Biochemist: The target is the prefoldin beta subunit from Methanosphaera: MPQNIQEQLNQFQQVQQQAQSIAMQKQTLTLQINESKKALDELSKTADDQDVYKTAGPLLIKTTKTDSEADLKDSIEMLEIRQKTIEKQEKRITGKLEELQKNLQEAMSQMKQ

The starting design is a 63-residue minibinder: SSVEEIEEIILAVLEIMLAPLAELSGSDGPGSLQAMVNYLDFVLEVVKKLMEEIKEKEKEENQ

This is the structural model for those sequences.
């Protein structure tokens, strides 16, 4: 196997592993945002004086609707900022995969000449 | 030699299988990165197994 092709395959594998990590992070963020938004929607339907609980590791801690709504809104805002960042990373890594594909095809074409 | 034949197979696999990746990257639909990642993972795994076969053939020739 020519050394130039092996080096490009190694780069491809490294970038592919980064792309997999980015895709997994995006999936996790999407699920977390959807769960938080659903929780906020369900809270909007409850009475203001209804007992609300949150998890803290192994504990259930009593809280209020008002505090829970504020916490969920803050969490959603933070998650959406991270989502915007991961979407920029997604575009960048997609471009890198396309670049490496072209470079590998060019290297293989030069070997055949 | 059998090593050179396996290397030619690897290059043929790369040439044939990388062409569909270009079509996937042209899609801007949801999940296009995941589709590219999944397909590329398959291609690299095939190439990895062929490269392992080369190492086994080289080991046999050196013994």
């Amino acid at each position: 196997m020519p050394q130039n092709i092996q080096e490009q395959l190694n780069q491809f594998q490294q970038v592919q592993q980064q792309a997999q990590s980015i895709a997994m992070q995006k999936q996790t963020l999407t699920l977390q945002i959807n769960e938080s938004k659903k929780a906020l929607d369900e809270l909007s339907k409850t009475a203001d004086d209804q007992d609300v609980y949150k998890t803290a590791g192994p504990l259930l801690i009593k809280t209020t609707k008002t505090d829970s709504e504020a916490d969920l809104k803050d969490s959603i805002e933070m998650l959406e900022i991270r989502q915007k960042t991961i979407e920029k990373q997604e575009k960048r890594i997609t471009g890198k995969l396309e670049e490496l594909q072209k470079n590998l095809q060019e290297a293989m074409s030069q070997m055949k000449q | 030699s059998s090593v050179e034949e396996i290397e030619e197979i690897i290059l043929a696999v790369l040439e044939i299988m990388l062409a569909p990746l270009a079509e996937l990257s042209g899609s801007d639909g949801p999940g296009s990165l995941q589709a590219m990642v999944n397909y590329l993972d398959f291609v690299l795994e095939v190439v990895k197994k062929l490269m392992e076969e080369i190492k086994e053939k080289e080991k046999e020739e050196n013994q």

Where do they meet?

Structural biologist: The binder's two helices lie against a helical target surface, with hydrophobic residues such as Leu9, Phe12, Leu97 and Leu104 set among glutamines and glutamates. All structures and outcomes here are computed, and none has been checked by experiment.

Biochemist: Does Leu33Arg + Val37Phe undermine what the starting binder does well?

Structural biologist: Yes, predicted binding is weaker. Leu33 sits against target Ala23, Glu90 and Ile93, and Val37 against Ala19 and Gln20. The variant has no reliable pose; added charge or bulk could be responsible.

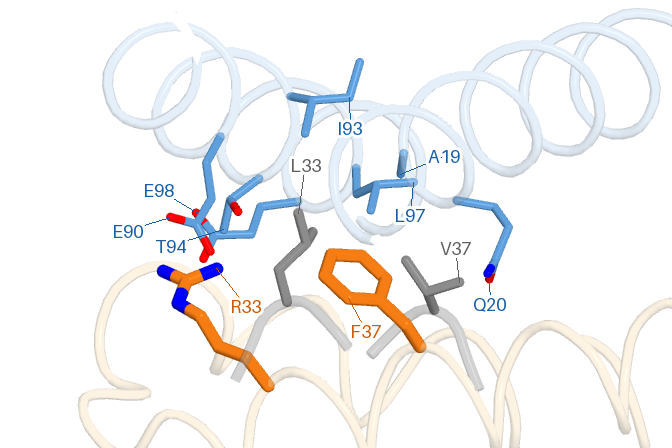
Leu33Arg + Val37Phe overlaid on the earlier pose near Ala19, Gln20 and Glu90, with old side chains gray, new ones orange and target residues blue. The close-ups each come from a single predicted structure, whose polar contacts are dashed; the description keeps to bonds found in a majority of the models.

Biochemist: True or false: Pro30Ala makes it a weaker binder.

Structural biologist: False; predicted binding barely shifts. Neither side chain at this loop position makes lasting contact with the target. We keep the starting design.

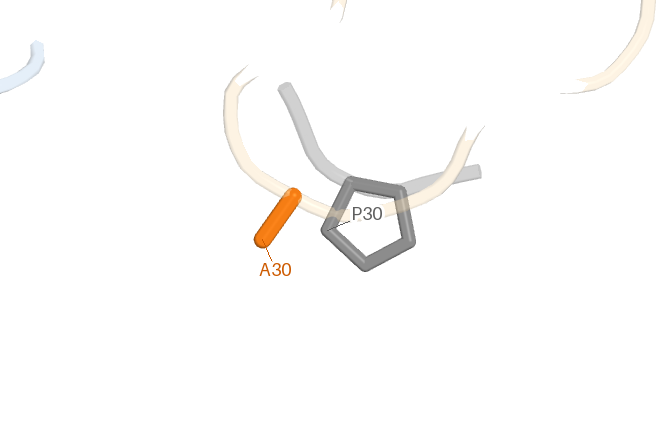
Pro30Ala, with no target residue close enough to draw.

Biochemist: What does Leu14Met do to affinity?

Structural biologist: It raises predicted affinity, giving the best design so far. In the first helix, leucine touches target Leu9 and Met108, whereas flexible methionine reaches Phe12. That aromatic contact may outweigh the lost salt bridge between binder Glu15 and target Lys112.

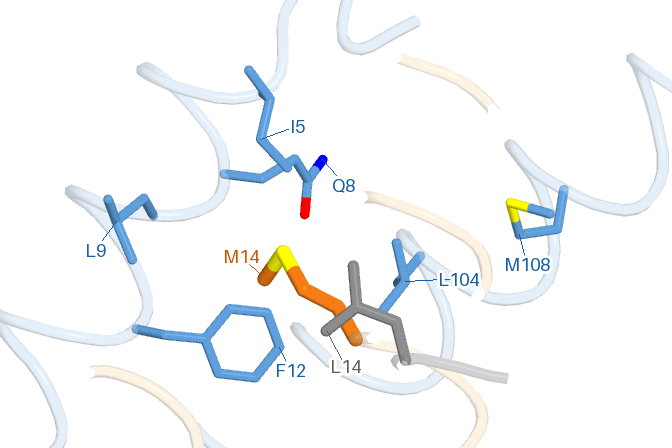
Leu14Met near target Leu9, Phe12 and Met108.

Biochemist: Does Leu11Ile + Leu21Lys undercut that design?

Structural biologist: Yes, severely, in the prediction. Leu11 nestles among target residues including Ile5, Leu104 and Met108, while Leu21 covers Leu97. With no credible pose for the variant, either altered branching or new charge could be at fault.

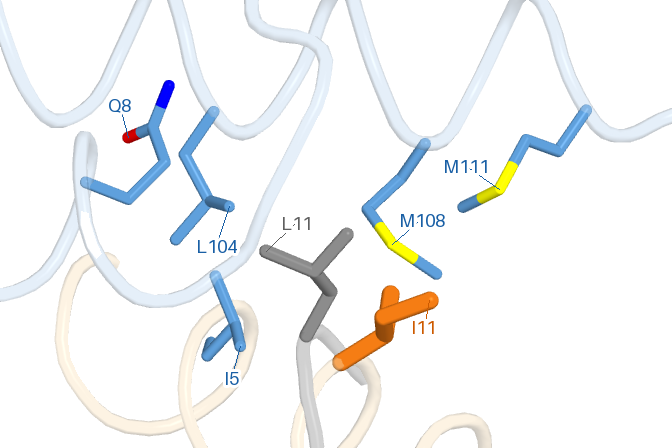
Leu11Ile overlaid on the earlier pose near target Ile5, Leu104 and Met108.

Biochemist: True or false: Ile10Val + Ser25Ala weakens binding.

Structural biologist: False; it is predicted to stay about level. Valine keeps isoleucine's contact with target Ile5, and alanine rests on Glu98, which serine only grazes. The smaller side chains seem adequate, but aren't carried forward.

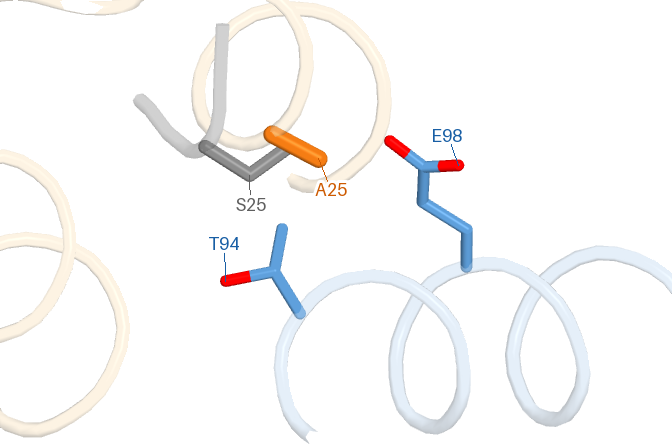
Ser25Ala near target Thr94 and Glu98.

Biochemist: How does Ala12Ile + Leu18Ala affect affinity?

Structural biologist: Predicted affinity drops sharply. Ala12 only brushes target Met108, but Leu18 lies on Phe12, and its backbone hydrogen-bonds to Gln101. No dependable pose emerges. Shortening Leu18 could leave a cavity, though the isoleucine may also matter.

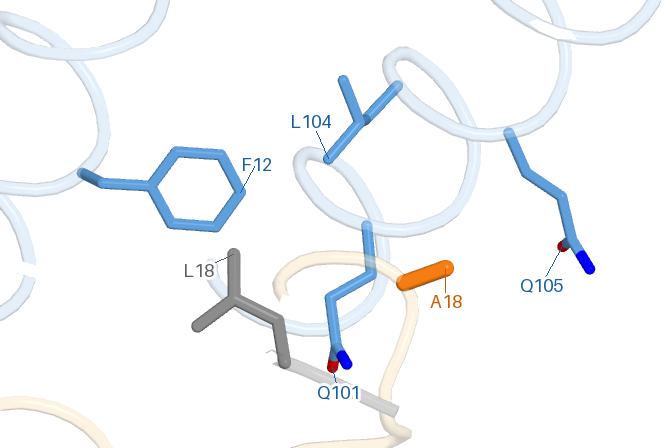
Leu18Ala overlaid on the earlier pose near target Phe12 and Gln101.

Biochemist: Does Glu8Ile + Met14Phe undermine the best design so far?

Structural biologist: No, it builds on it with a large predicted gain, and both swaps stay. Phe14 keeps methionine's contact with target Phe12 and adds Gln8, Leu9 and Leu104. Ile8 merely skims Met108 and Met111, where glutamate packed against Met111. The ring filling a hydrophobic hollow is the likelier cause, although the swaps aren't separated.

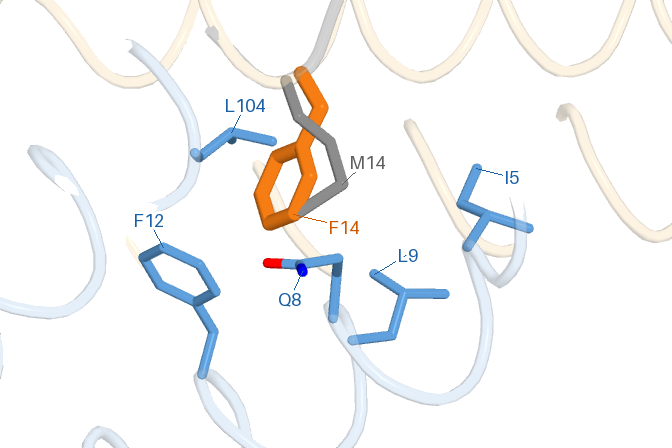
Met14Phe among target Gln8, Leu9, Phe12 and Leu104.

Biochemist: True or false: Leu33Lys weakens the binder.

Structural biologist: True, and the predicted loss is large. Leucine, in the second helix, touches target Ile22, Ala23 and Glu90; with lysine the pose becomes uncertain. Despite that glutamate, the patch apparently prefers nonpolar packing to a positive charge.

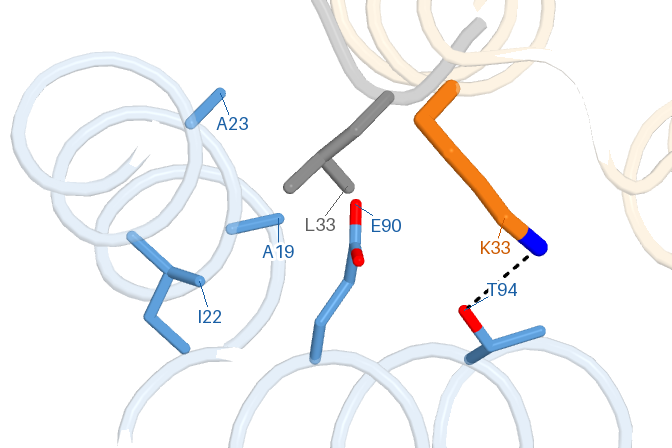
Leu33Lys near target Ile22, Ala23 and Glu90.

Biochemist: What happens to affinity with Ala22Met + Leu44Phe?

Structural biologist: It falls steeply in the prediction. Met22 reaches target Leu97 and Glu98, where alanine only brushed Gln101. Phe44 adds Leu9 to leucine's partners, Phe12, Gln13 and Gln16. Binder Leu21 loses target Leu97, perhaps through crowding, but the contacts don't readily explain so large a fall.

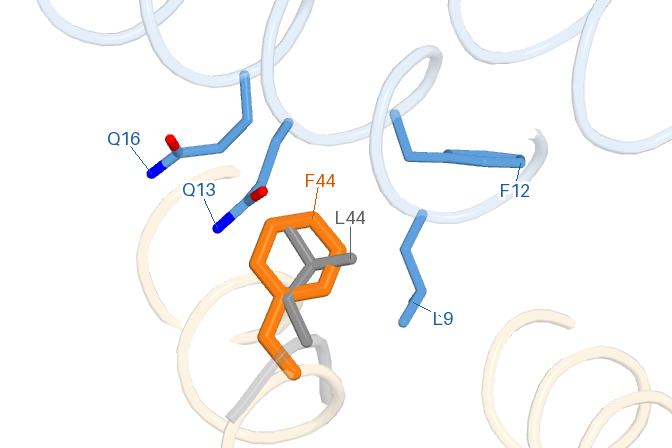
Leu44Phe near target Leu9, Phe12, Gln13 and Gln16.

Biochemist: Does Leu18Arg compromise the interface?

Structural biologist: Yes, predicted binding is far weaker. Leucine lies against target Phe12 and Gln101, while arginine leaves no trustworthy pose. This spot probably needs a nonpolar side chain of about leucine's size, which also fits the earlier alanine variant.

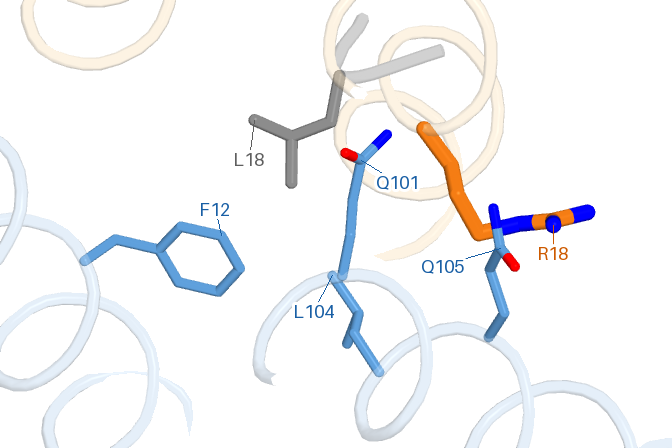
Leu18Arg overlaid on the earlier pose near target Phe12 and Gln101.

Biochemist: True or false: Ile10Leu + Met51Tyr weakens binding.

Structural biologist: False; it is predicted to bind more strongly and becomes the best design so far. Both positions keep touching target Ile5, though tyrosine gives up methionine's contact with Leu9. Binder Glu7 now packs against Ile5 and hydrogen-bonds to its backbone. A snugger fit there may explain the gain, but neither swap can be credited alone.

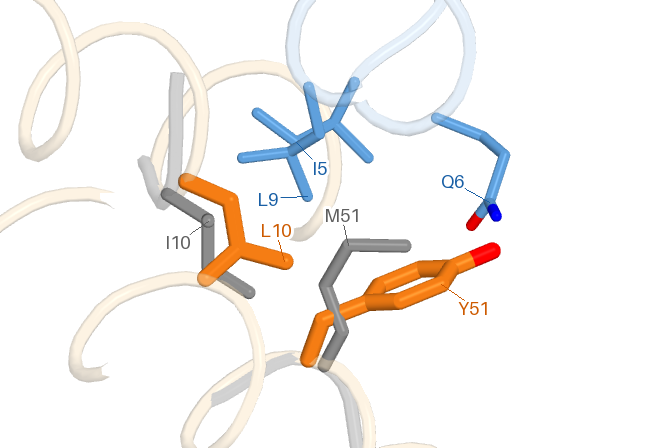
Ile10Leu + Met51Tyr near target Ile5, Gln6 and Leu9.

Biochemist: What does Pro30Ala + Leu33Met do to affinity?

Structural biologist: Predicted affinity hardly moves, so neither is adopted. Ala30 just grazes target Lys26. Met33 retains leucine's contacts with Ile22 and Glu90 and trades Ala23 for Ala19, suggesting that another flexible, nonpolar side chain can serve here.

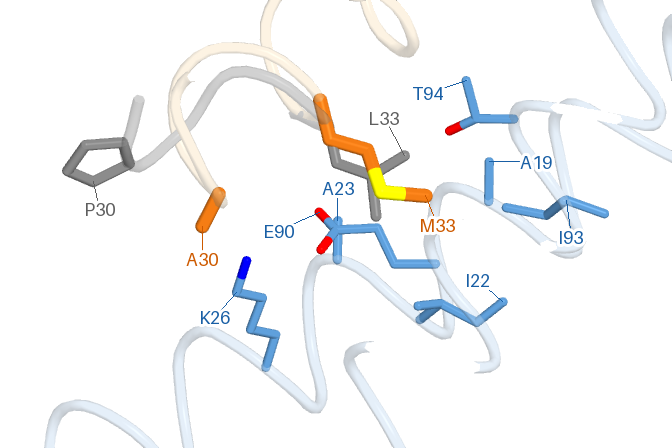
Pro30Ala + Leu33Met near target Ala19, Ile22, Lys26 and Glu90.

Biochemist: Does Phe14Tyr + Lys48Tyr undermine the best design so far?

Structural biologist: Yes, the predicted loss is large, with no convincing pose. Phe14 sits among target Ile5, Leu9, Phe12 and Leu104, where a hydroxyl may be costly to bury. Replacing Lys48, which touches Leu9 and hydrogen-bonds to Gln13, could also hurt.

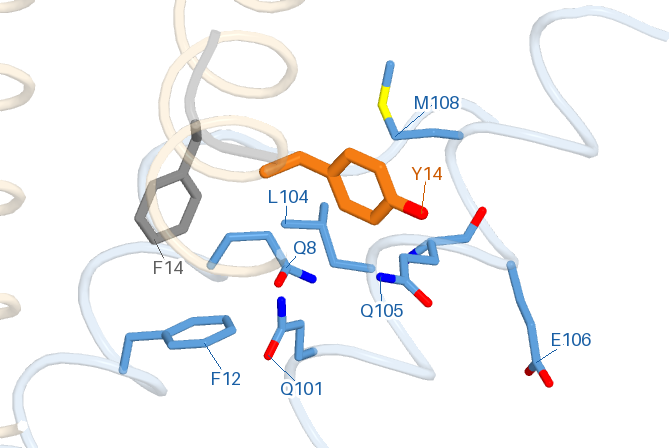
Phe14Tyr overlaid on the earlier pose near target Gln8, Phe12 and Leu104.

Biochemist: True or false: Phe14Ala + Ser32Asp makes a weaker binder.

Structural biologist: True, far weaker by prediction, and the pose is unresolved. Alanine would presumably leave the phenylalanine's hollow empty. Ser32 only skims target Glu90, but aspartate might repel it, so the cause could be shared.

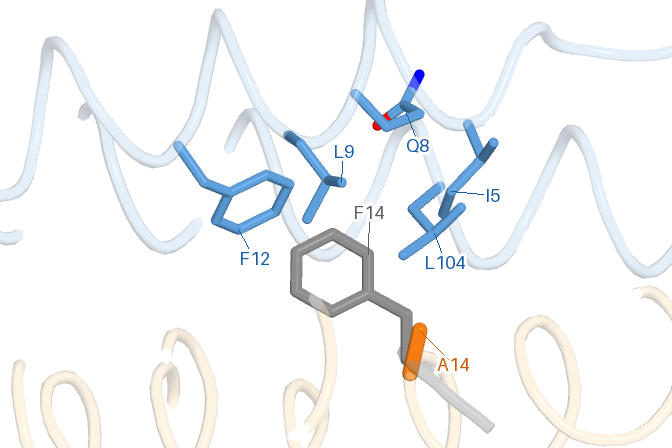
Phe14Ala overlaid on the earlier pose near target Leu9, Phe12 and Leu104.

Biochemist: How does affinity respond to Leu21Lys + Val47Ala?

Structural biologist: It is predicted to fall greatly. Leu21 covers target Leu97, and Val47 meets Ile5 and Leu9. The variant finds no reliable pose, and either swap could cost hydrophobic packing.

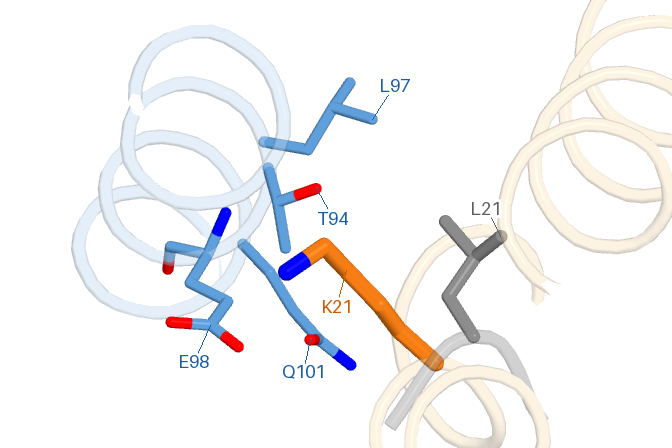
Leu21Lys near target Thr94, Leu97, Glu98 and Gln101.

Biochemist: Does Gln34Lys + Lys55Leu erode binding?

Structural biologist: No, it keeps pace in the prediction, without being adopted. Position 34 goes from brushing target Gln20 and Ala23 to brushing Ala23 and Gln27, and position 55 has no lasting contact either way. Binder Glu7 loses its hydrogen bond to target Ile5, so that bond seems dispensable.

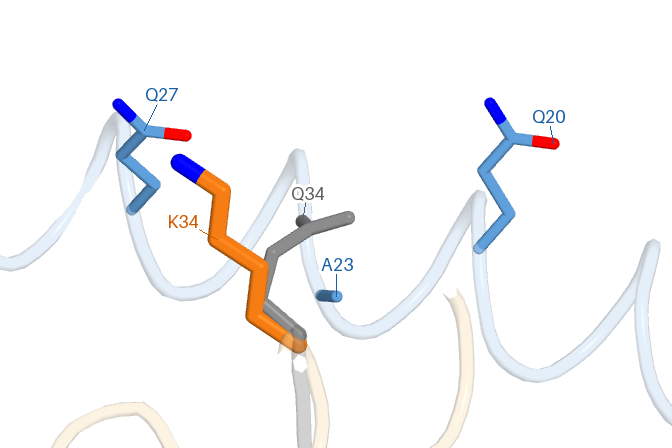
Gln34Lys near target Gln20, Ala23 and Gln27.

Biochemist: True or false: Leu21Lys alone weakens binding.

Structural biologist: True; predicted binding is much weaker and the pose uncertain. Lysine is probably a poor substitute for leucine against nonpolar target Leu97. This swap could by itself account for both earlier losses that included it.

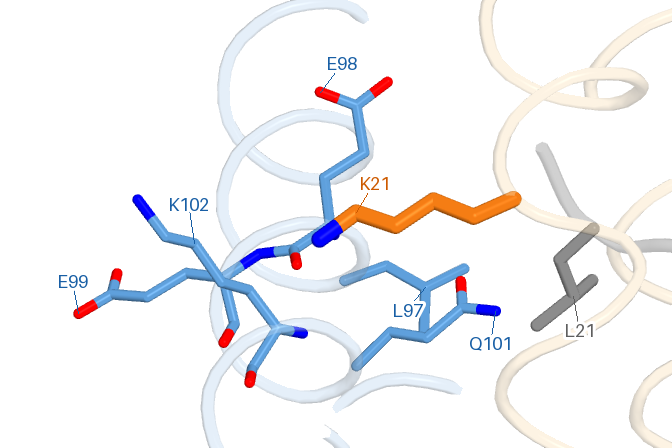
Leu21Lys overlaid on the earlier pose near target Leu97, Glu98 and Lys102.

Biochemist: And what does Leu21Lys + Pro30Ala do to affinity?

Structural biologist: It lowers predicted affinity sharply, again without a dependable pose. Pro30 has no steady target contact, and changing it apparently cannot make up for disturbing Leu21's packing against target Leu97.

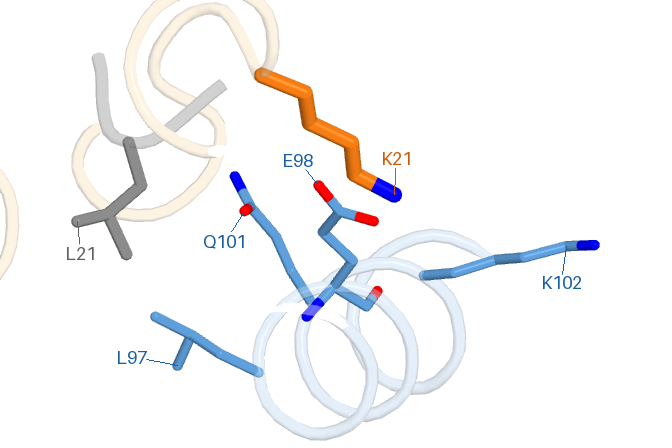
Leu21Lys overlaid on the earlier pose near target Leu97, Glu98 and Gln101.

Biochemist: Which design is best overall?

Structural biologist: The one carrying Glu8Ile + Ile10Leu + Leu14Phe + Met51Tyr, with a confidently modelled interface and far better predicted binding than the start: SSVEEIEIILLAVFEIMLAPLAELSGSDGPGSLQAMVNYLDFVLEVVKKLYEEIKEKEKEENQ

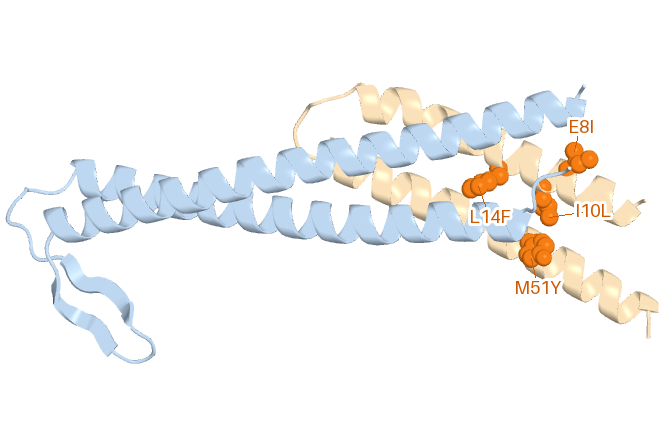
The final complex, with the target pale blue, the binder pale orange and side chains that differ from the start as orange spheres.

Biochemist: So what does this target want from a binder?

Structural biologist: The predictions favor well-fitted hydrophobic side chains along both helices. On the first, they favor phenylalanine at 14 among target Leu9, Phe12 and Leu104, leucine at 18 against Phe12, and leucine at 21 against Leu97. On the second, leucine or methionine suits 33, beside target Ile22.

The best design also surrounds target Ile5 with Leu10, Leu11, Val47 and Tyr51. Its Val37, Leu40 and Leu44 extend the packing, and Lys48 hydrogen-bonds to target Gln13, though none of these contributions is isolated. Peripheral positions 30, 34 and 55 seem tolerant.

The predictions argue against positive charge at 18, 21 and 33, even with a target glutamate nearby. Less certainly, since the swaps come in pairs, they discourage shrinking 14 or 18, adding a hydroxyl at 14, and enlarging 22 and 44 together.